User: The target is an H-type lectin domain-containing protein from a marine sediment metagenome.

Target sequence: MAIAEEDFGHSELVGGGVTTLHSHPGNVDVRSGVIINVTDGSFGIVQFAADPANRFANSPHVVLTLHGTSLAVDIPILSYVTTNSFEWNIHKGHGGTSHTWNIYWIATDAGSL

Starting nanobody, numbered sequentially along the chain: QVQLQESGGGLVQAGGSLRLSCAASEHIDNINAMGWFRQAPGKEREFVAAIRWSSGSTYYADSVKGRFTISRDNAKRTQYLQMSSLKPEDTAVYYCAADTTANTNSRYFEFNYWGQGTQVTVSS

Advisor: Every structure and effect described here comes from a computed prediction of the interface, not from a measurement.

User: Describe the predicted binding consequence of R52I in the nanobody.

Advisor: A steep decline from the starting design. Arg52, in CDR2, only grazes the target's Ala50, yet with isoleucine there the nanobody cannot be placed reliably. So light a contact does not explain the loss.

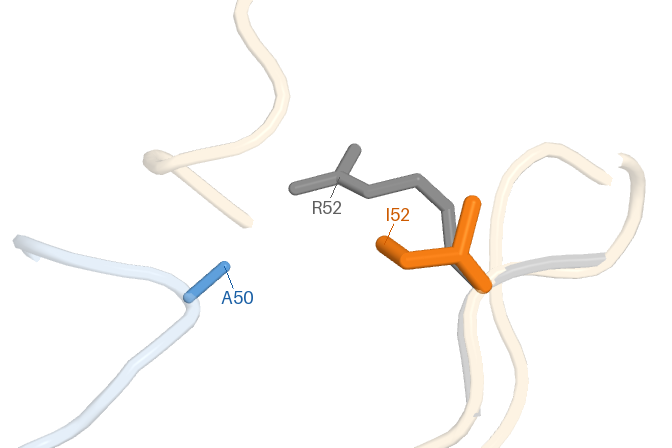
R52I overlaid on the starting pose near target Ala50, with the old side chain gray, the new one orange and target residues blue. In every panel, a dashed line is a polar contact in that particular model; some don't hold up in repeat predictions, and the text doesn't count them.

User: Does N112P hurt binding?

Advisor: Yes, it is predicted to hurt badly. Asn112, in CDR3, rests against the target's Trp88, and the mutant has no dependable binding pose. Proline restricts the backbone, which may disturb the main-chain hydrogen bond between neighbouring Phe111 and the target's Ile45.

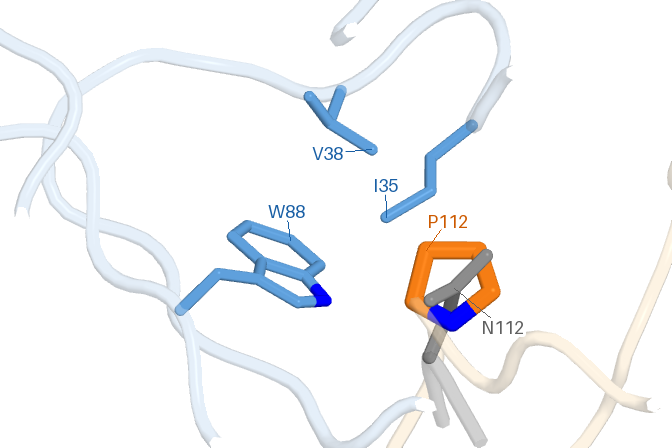
N112P with target Ile35, Val38 and Trp88.

User: Would you expect F109L to destabilise the complex?

Advisor: No, the complex is predicted to be stabilised, and this mutant becomes the current lead. Phe109, in CDR3, forms a backbone-to-backbone hydrogen bond with the target's Gln47 and lies against Gln47 and Ala50. Leucine keeps the bond and the Ala50 contact but gives up packing on Gln47, while the binder's Tyr108 gains contact with target Val46. A smaller hydrophobic side chain may let the loop settle better along the target strand.

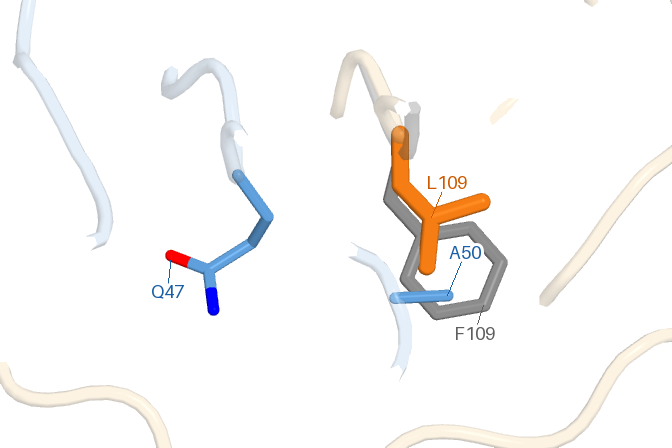
F109L with target Gln47 and Ala50.

User: Is it correct to say that Y59K outperforms the current lead?

Advisor: No, it is predicted to underperform by a wide margin. Tyr59, in CDR2, leans on Ala50 and Asp51 in a target loop. With lysine, no convincing complex emerges. Although lysine could in principle pair with Asp51, the broad ring seems more useful here than a positive charge.

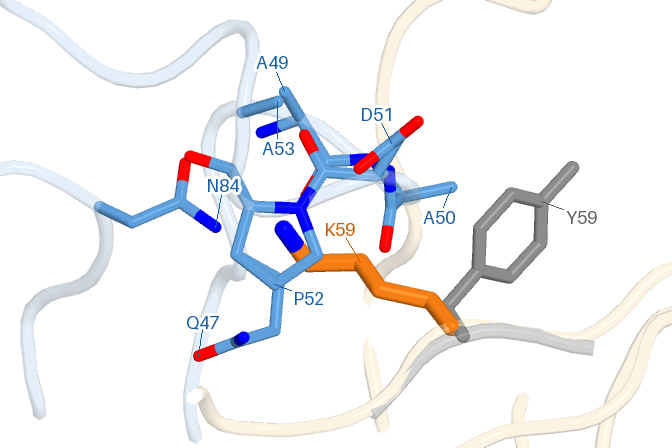
Y59K overlaid on the earlier pose, with target Ala50, Asp51 and Pro52.

User: Any binding benefit from Y108W?

Advisor: None; it is a serious predicted liability. In the current lead, CDR3's Tyr108 contacts the target's Gly33, Val46, Phe48 and Trp105 and hydrogen-bonds to the backbone of Val34. Tryptophan leaves the nanobody's placement uncertain, possibly because its double ring is too bulky for this site.

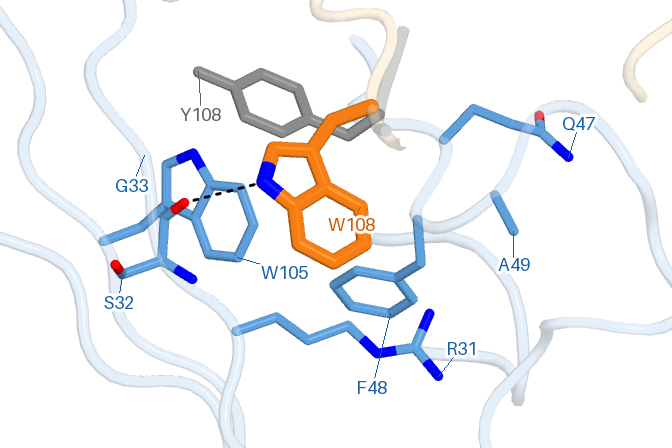
Y108W with target Gly33, Phe48 and Trp105.

User: Sum up the predicted binding consequence of Y108I.

Advisor: A large decline. No reliable pose remains to compare with tyrosine's. Isoleucine is short, branched near the backbone and nonpolar, so it may fit poorly against the target's Phe48 and Trp105. Hydrophobicity alone appears insufficient.

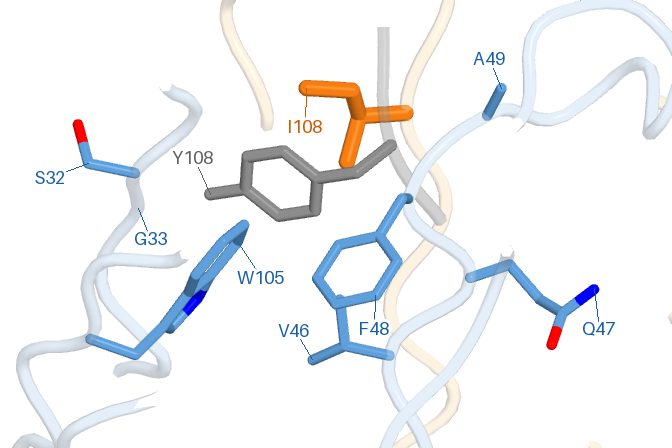
Y108I overlaid on the earlier pose, with target Val46, Phe48 and Trp105.

User: Does F111I hurt binding?

Advisor: Yes, predicted binding falls sharply. Phe111, in CDR3, pairs its backbone with the target's Ile45 and packs against Gln47, whereas the mutant finds no settled position. Isoleucine can make the same backbone bond in principle, so the missing ring is the likelier cause.

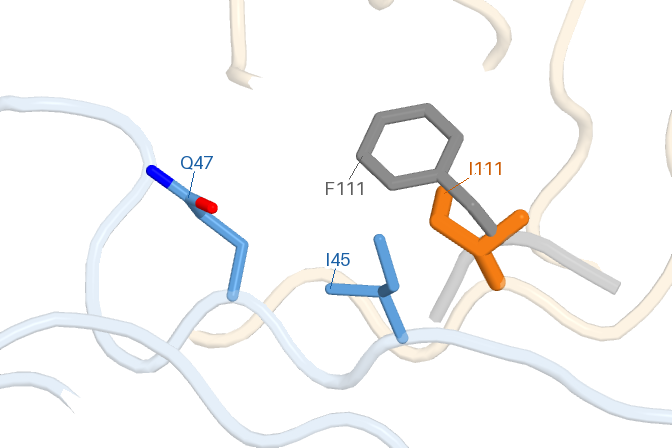
F111I with target Ile45 and Gln47.

User: Would you expect F111L to destabilise the complex?

Advisor: Yes, the modelled complex is greatly destabilised, again without a trustworthy pose. Leucine branches farther from the backbone than isoleucine, so branching is probably not the issue. Both results suggest that the target's Gln47 favours a flat aromatic neighbour at this position.

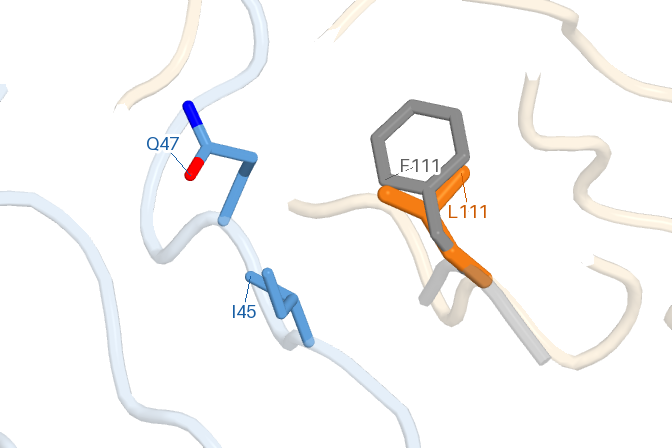
F111L overlaid on the earlier pose, with target Ile45 and Gln47.

User: Is it correct to say that Y108E outperforms the current lead?

Advisor: No, it is expected to bind far less well. Tyrosine's packing and hydrogen bond give way to an unresolved interface. Glutamate would bring a negative charge beside the target's Val46, Phe48 and Trp105, where shedding its water is probably costly.

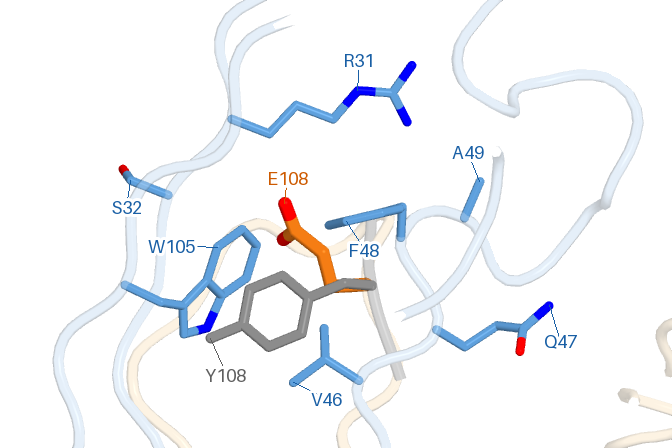
Y108E with target Arg31, Val46, Phe48 and Trp105.

User: Any binding benefit from R52V?

Advisor: None; the prediction is a heavy loss. Arginine's faint contact with target Ala50 is replaced by no clear binding mode at all. Valine and isoleucine are both short, branched and hydrophobic, a type that seems unsuitable here, though the contacts do not show why.

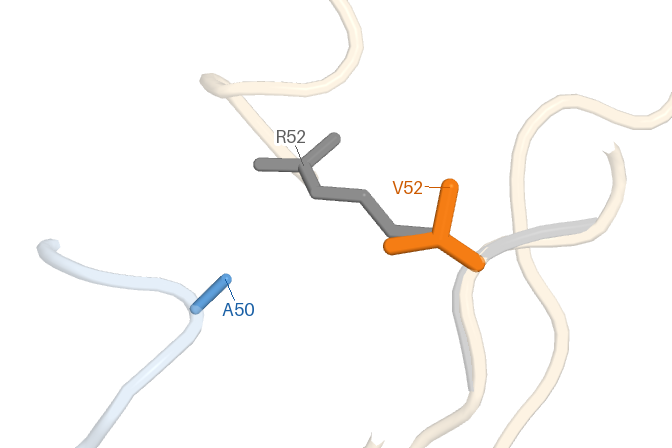
R52V overlaid on the earlier pose, with target Ala50.

User: Describe the predicted binding consequence of Y108H briefly.

Advisor: Essentially none, so tyrosine stays. Histidine still meets the target's Val46, Phe48 and Trp105 but loses the Gly33 contact and the bond to Val34. Those two interactions therefore look dispensable when a smaller polar ring preserves the rest.

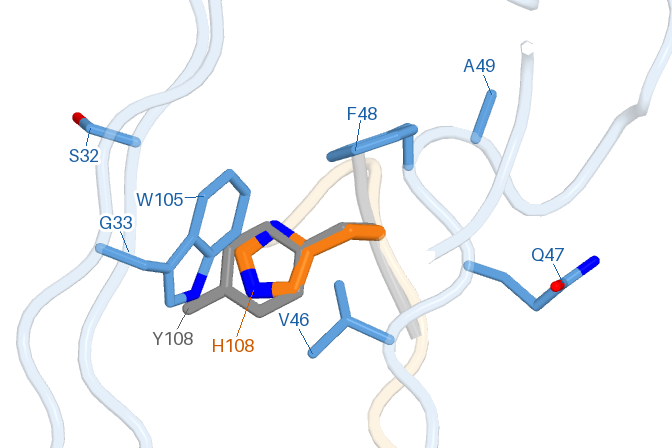
Y108H with target Gly33, Val46, Phe48 and Trp105.

User: Does R52K hurt binding?

Advisor: No, predicted binding is essentially unchanged, and Arg52 is retained. Lysine loses the slight touch on Ala50 and makes no persistent contact with the target. Since it is tolerated where isoleucine and valine are not, a long, positive side chain may matter indirectly, perhaps by supporting the nanobody's loops.

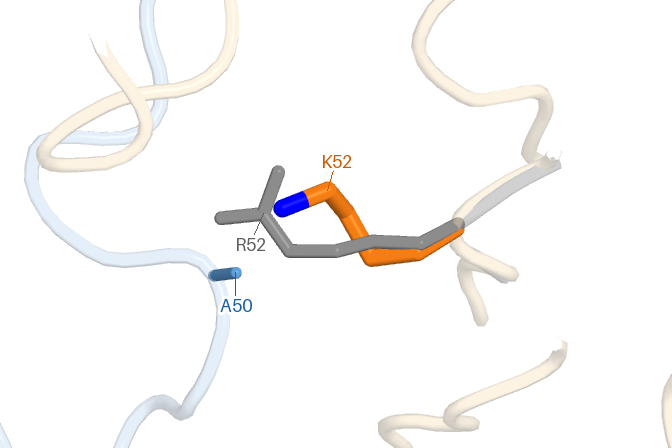
R52K with target Ala50.

User: Would you expect E110Y to destabilise the complex?

Advisor: No, a more stable complex is predicted, and F109L+E110Y becomes the current lead. Glu110, in CDR3, packs only against the target's Ile35, while tyrosine spreads across Val34, Ile35, Val46 and Trp105. A ring plausibly suits this hydrophobic patch better than a carboxylate does.

The binder's Tyr108 also adjusts. It trades contacts with target Gly33 and Val46 for Arg31 and Ser32, and its hydrogen bond moves from the backbone of Val34 to that of Ser32.

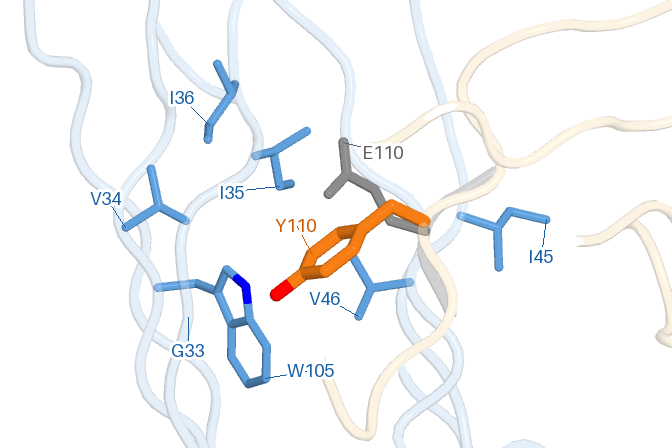
E110Y with target Val34, Ile35, Val46 and Trp105.

User: Is it correct to say that Y110F outperforms the current lead?

Advisor: No, its predicted binding is much poorer. Phenylalanine keeps the target's Ile35, Val46 and Trp105 but loses Val34. The binder's Tyr108 stops packing against target Ser32, and a new hydrogen bond from framework Trp114 to the backbone of target Phe43 does not compensate. Only the hydroxyl is removed, so its reach or polarity seems important, although it has no modelled hydrogen bond to the target.

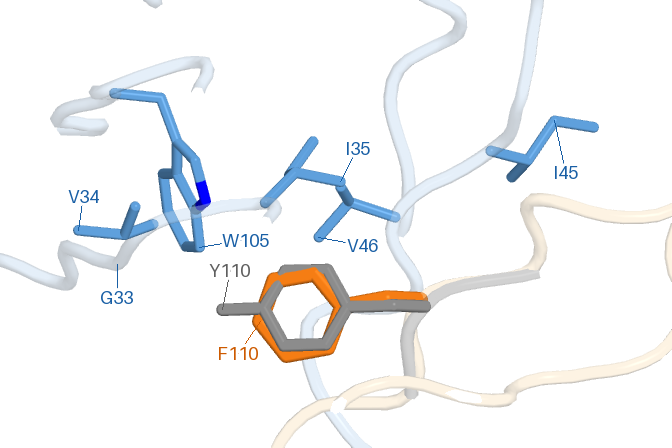
Y110F with target Val34, Ile35, Val46 and Trp105.

User: Any binding benefit from Y110M?

Advisor: None; it is computed to be a major liability. Methionine reaches the target's Val46 and Trp105 but not Val34 or Ile35, suggesting that a slim chain covers too little of the patch. Elsewhere, the binder's Phe47 and Tyr108 lose packing on target Pro52 and Ser32, respectively. New hydrogen bonds from the binder's Arg107 and Trp114 to the target backbone at Ala50 and Phe43 do not rescue it.

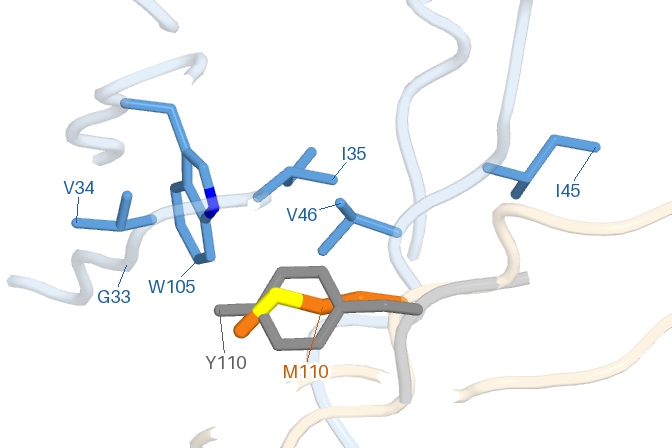
Y110M with target Val34, Ile35, Val46 and Trp105.

User: Sum up the predicted binding consequence of N112D.

Advisor: A decline. In the current lead, Asn112 lightly brushes the target's Ile35, Ile36, Val38, Phe43 and Trp88, and aspartate keeps only the faint contacts with Phe43 and Trp88. The two side chains are similar in shape, so the likely cost is a charge in mostly nonpolar surroundings.

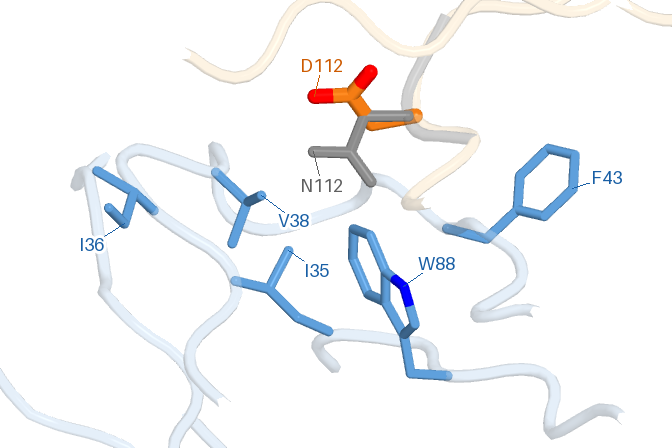
N112D with target Ile35, Ile36, Val38, Phe43 and Trp88.

User: Does Y108Q hurt binding?

Advisor: No, modelled binding is about the same, and the current lead stands. Glutamine keeps the hydrogen bond to the target's Ser32 backbone and the contacts with Phe48 and Trp105, while losing packing on Arg31 and Ser32. The binder's Arg107 gains a main-chain bond with target Ala50. A ring is apparently optional here if a neutral polar side chain fits.

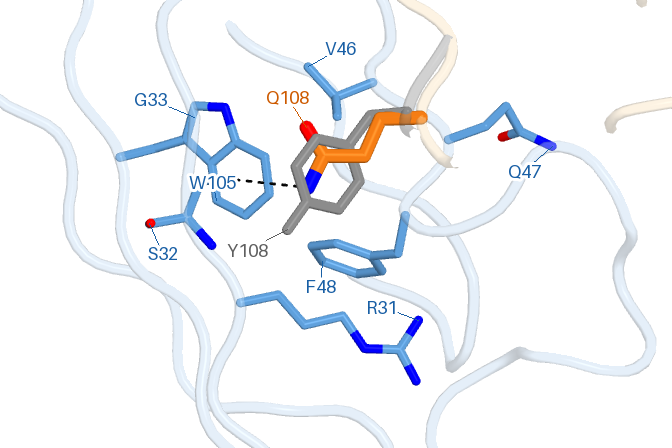
Y108Q with target Arg31, Ser32, Phe48 and Trp105.

User: Would you expect Y108R to destabilise the complex?

Advisor: Yes, strong destabilisation is predicted. Arginine still touches the target's Phe48 and Trp105 but loses Arg31 and Ser32, including the hydrogen bond. The binder's Tyr110 also parts from target Val34, and its Phe37 from target Gln47. A positive charge may be unwelcome near Arg31, even though the binder's Arg107 no longer sits close to that residue.

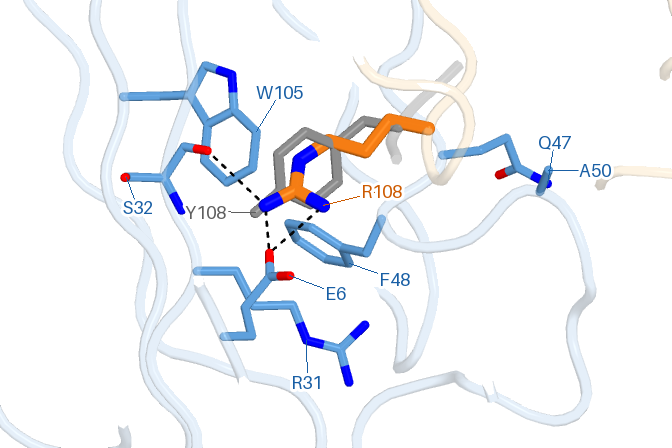
Y108R with target Arg31, Ser32, Phe48 and Trp105.

User: Which design comes out best, and what does this target want from a binder?

Advisor: The best is F109L+E110Y, with a confidently modelled interface and far better predicted binding than the starting nanobody.

Its sequence: QVQLQESGGGLVQAGGSLRLSCAASEHIDNINAMGWFRQAPGKEREFVAAIRWSSGSTYYADSVKGRFTISRDNAKRTQYLQMSSLKPEDTAVYYCAADTTANTNSRYLYFNYWGQGTQVTVSS

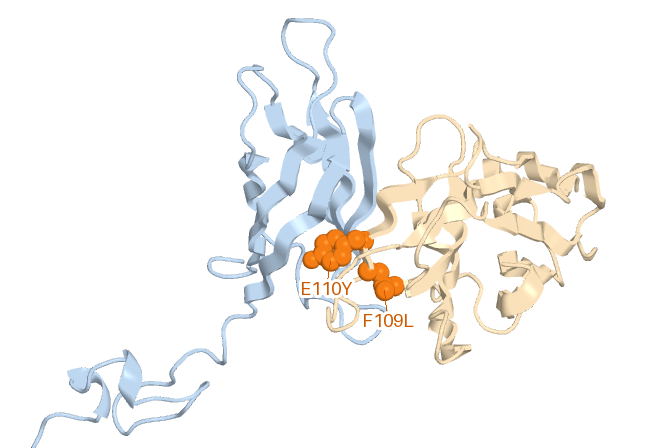
The whole final complex, with the target pale blue, the binder pale orange and the substituted Leu109 and Tyr110 as orange spheres.

The predictions favour a CDR3 that runs along a target strand, with the backbones of Leu109 and Phe111 bonded to the target's Gln47 and Ile45. Leucine is preferred to phenylalanine at binder position 109, whereas 111 does best with its ring. Position 110 favours tyrosine, hydroxyl included, over the target's Val34, Ile35, Val46 and Trp105. Position 108 suits a neutral polar side chain against the target's Phe48 and Trp105: tyrosine, or histidine or glutamine in the backgrounds where they appear.

In CDR2, the predictions favour Tyr59 and either arginine or lysine at 52. Framework residues Phe37, Glu44, Arg45, Phe47 and Trp114 also contact the target, though their preferences are untested.

The substitutions they argue against are charged residues, tryptophan or isoleucine at 108, phenylalanine or methionine at 110, leucine or isoleucine at 111, proline or aspartate at 112, lysine at 59, and short branched hydrophobic residues at 52.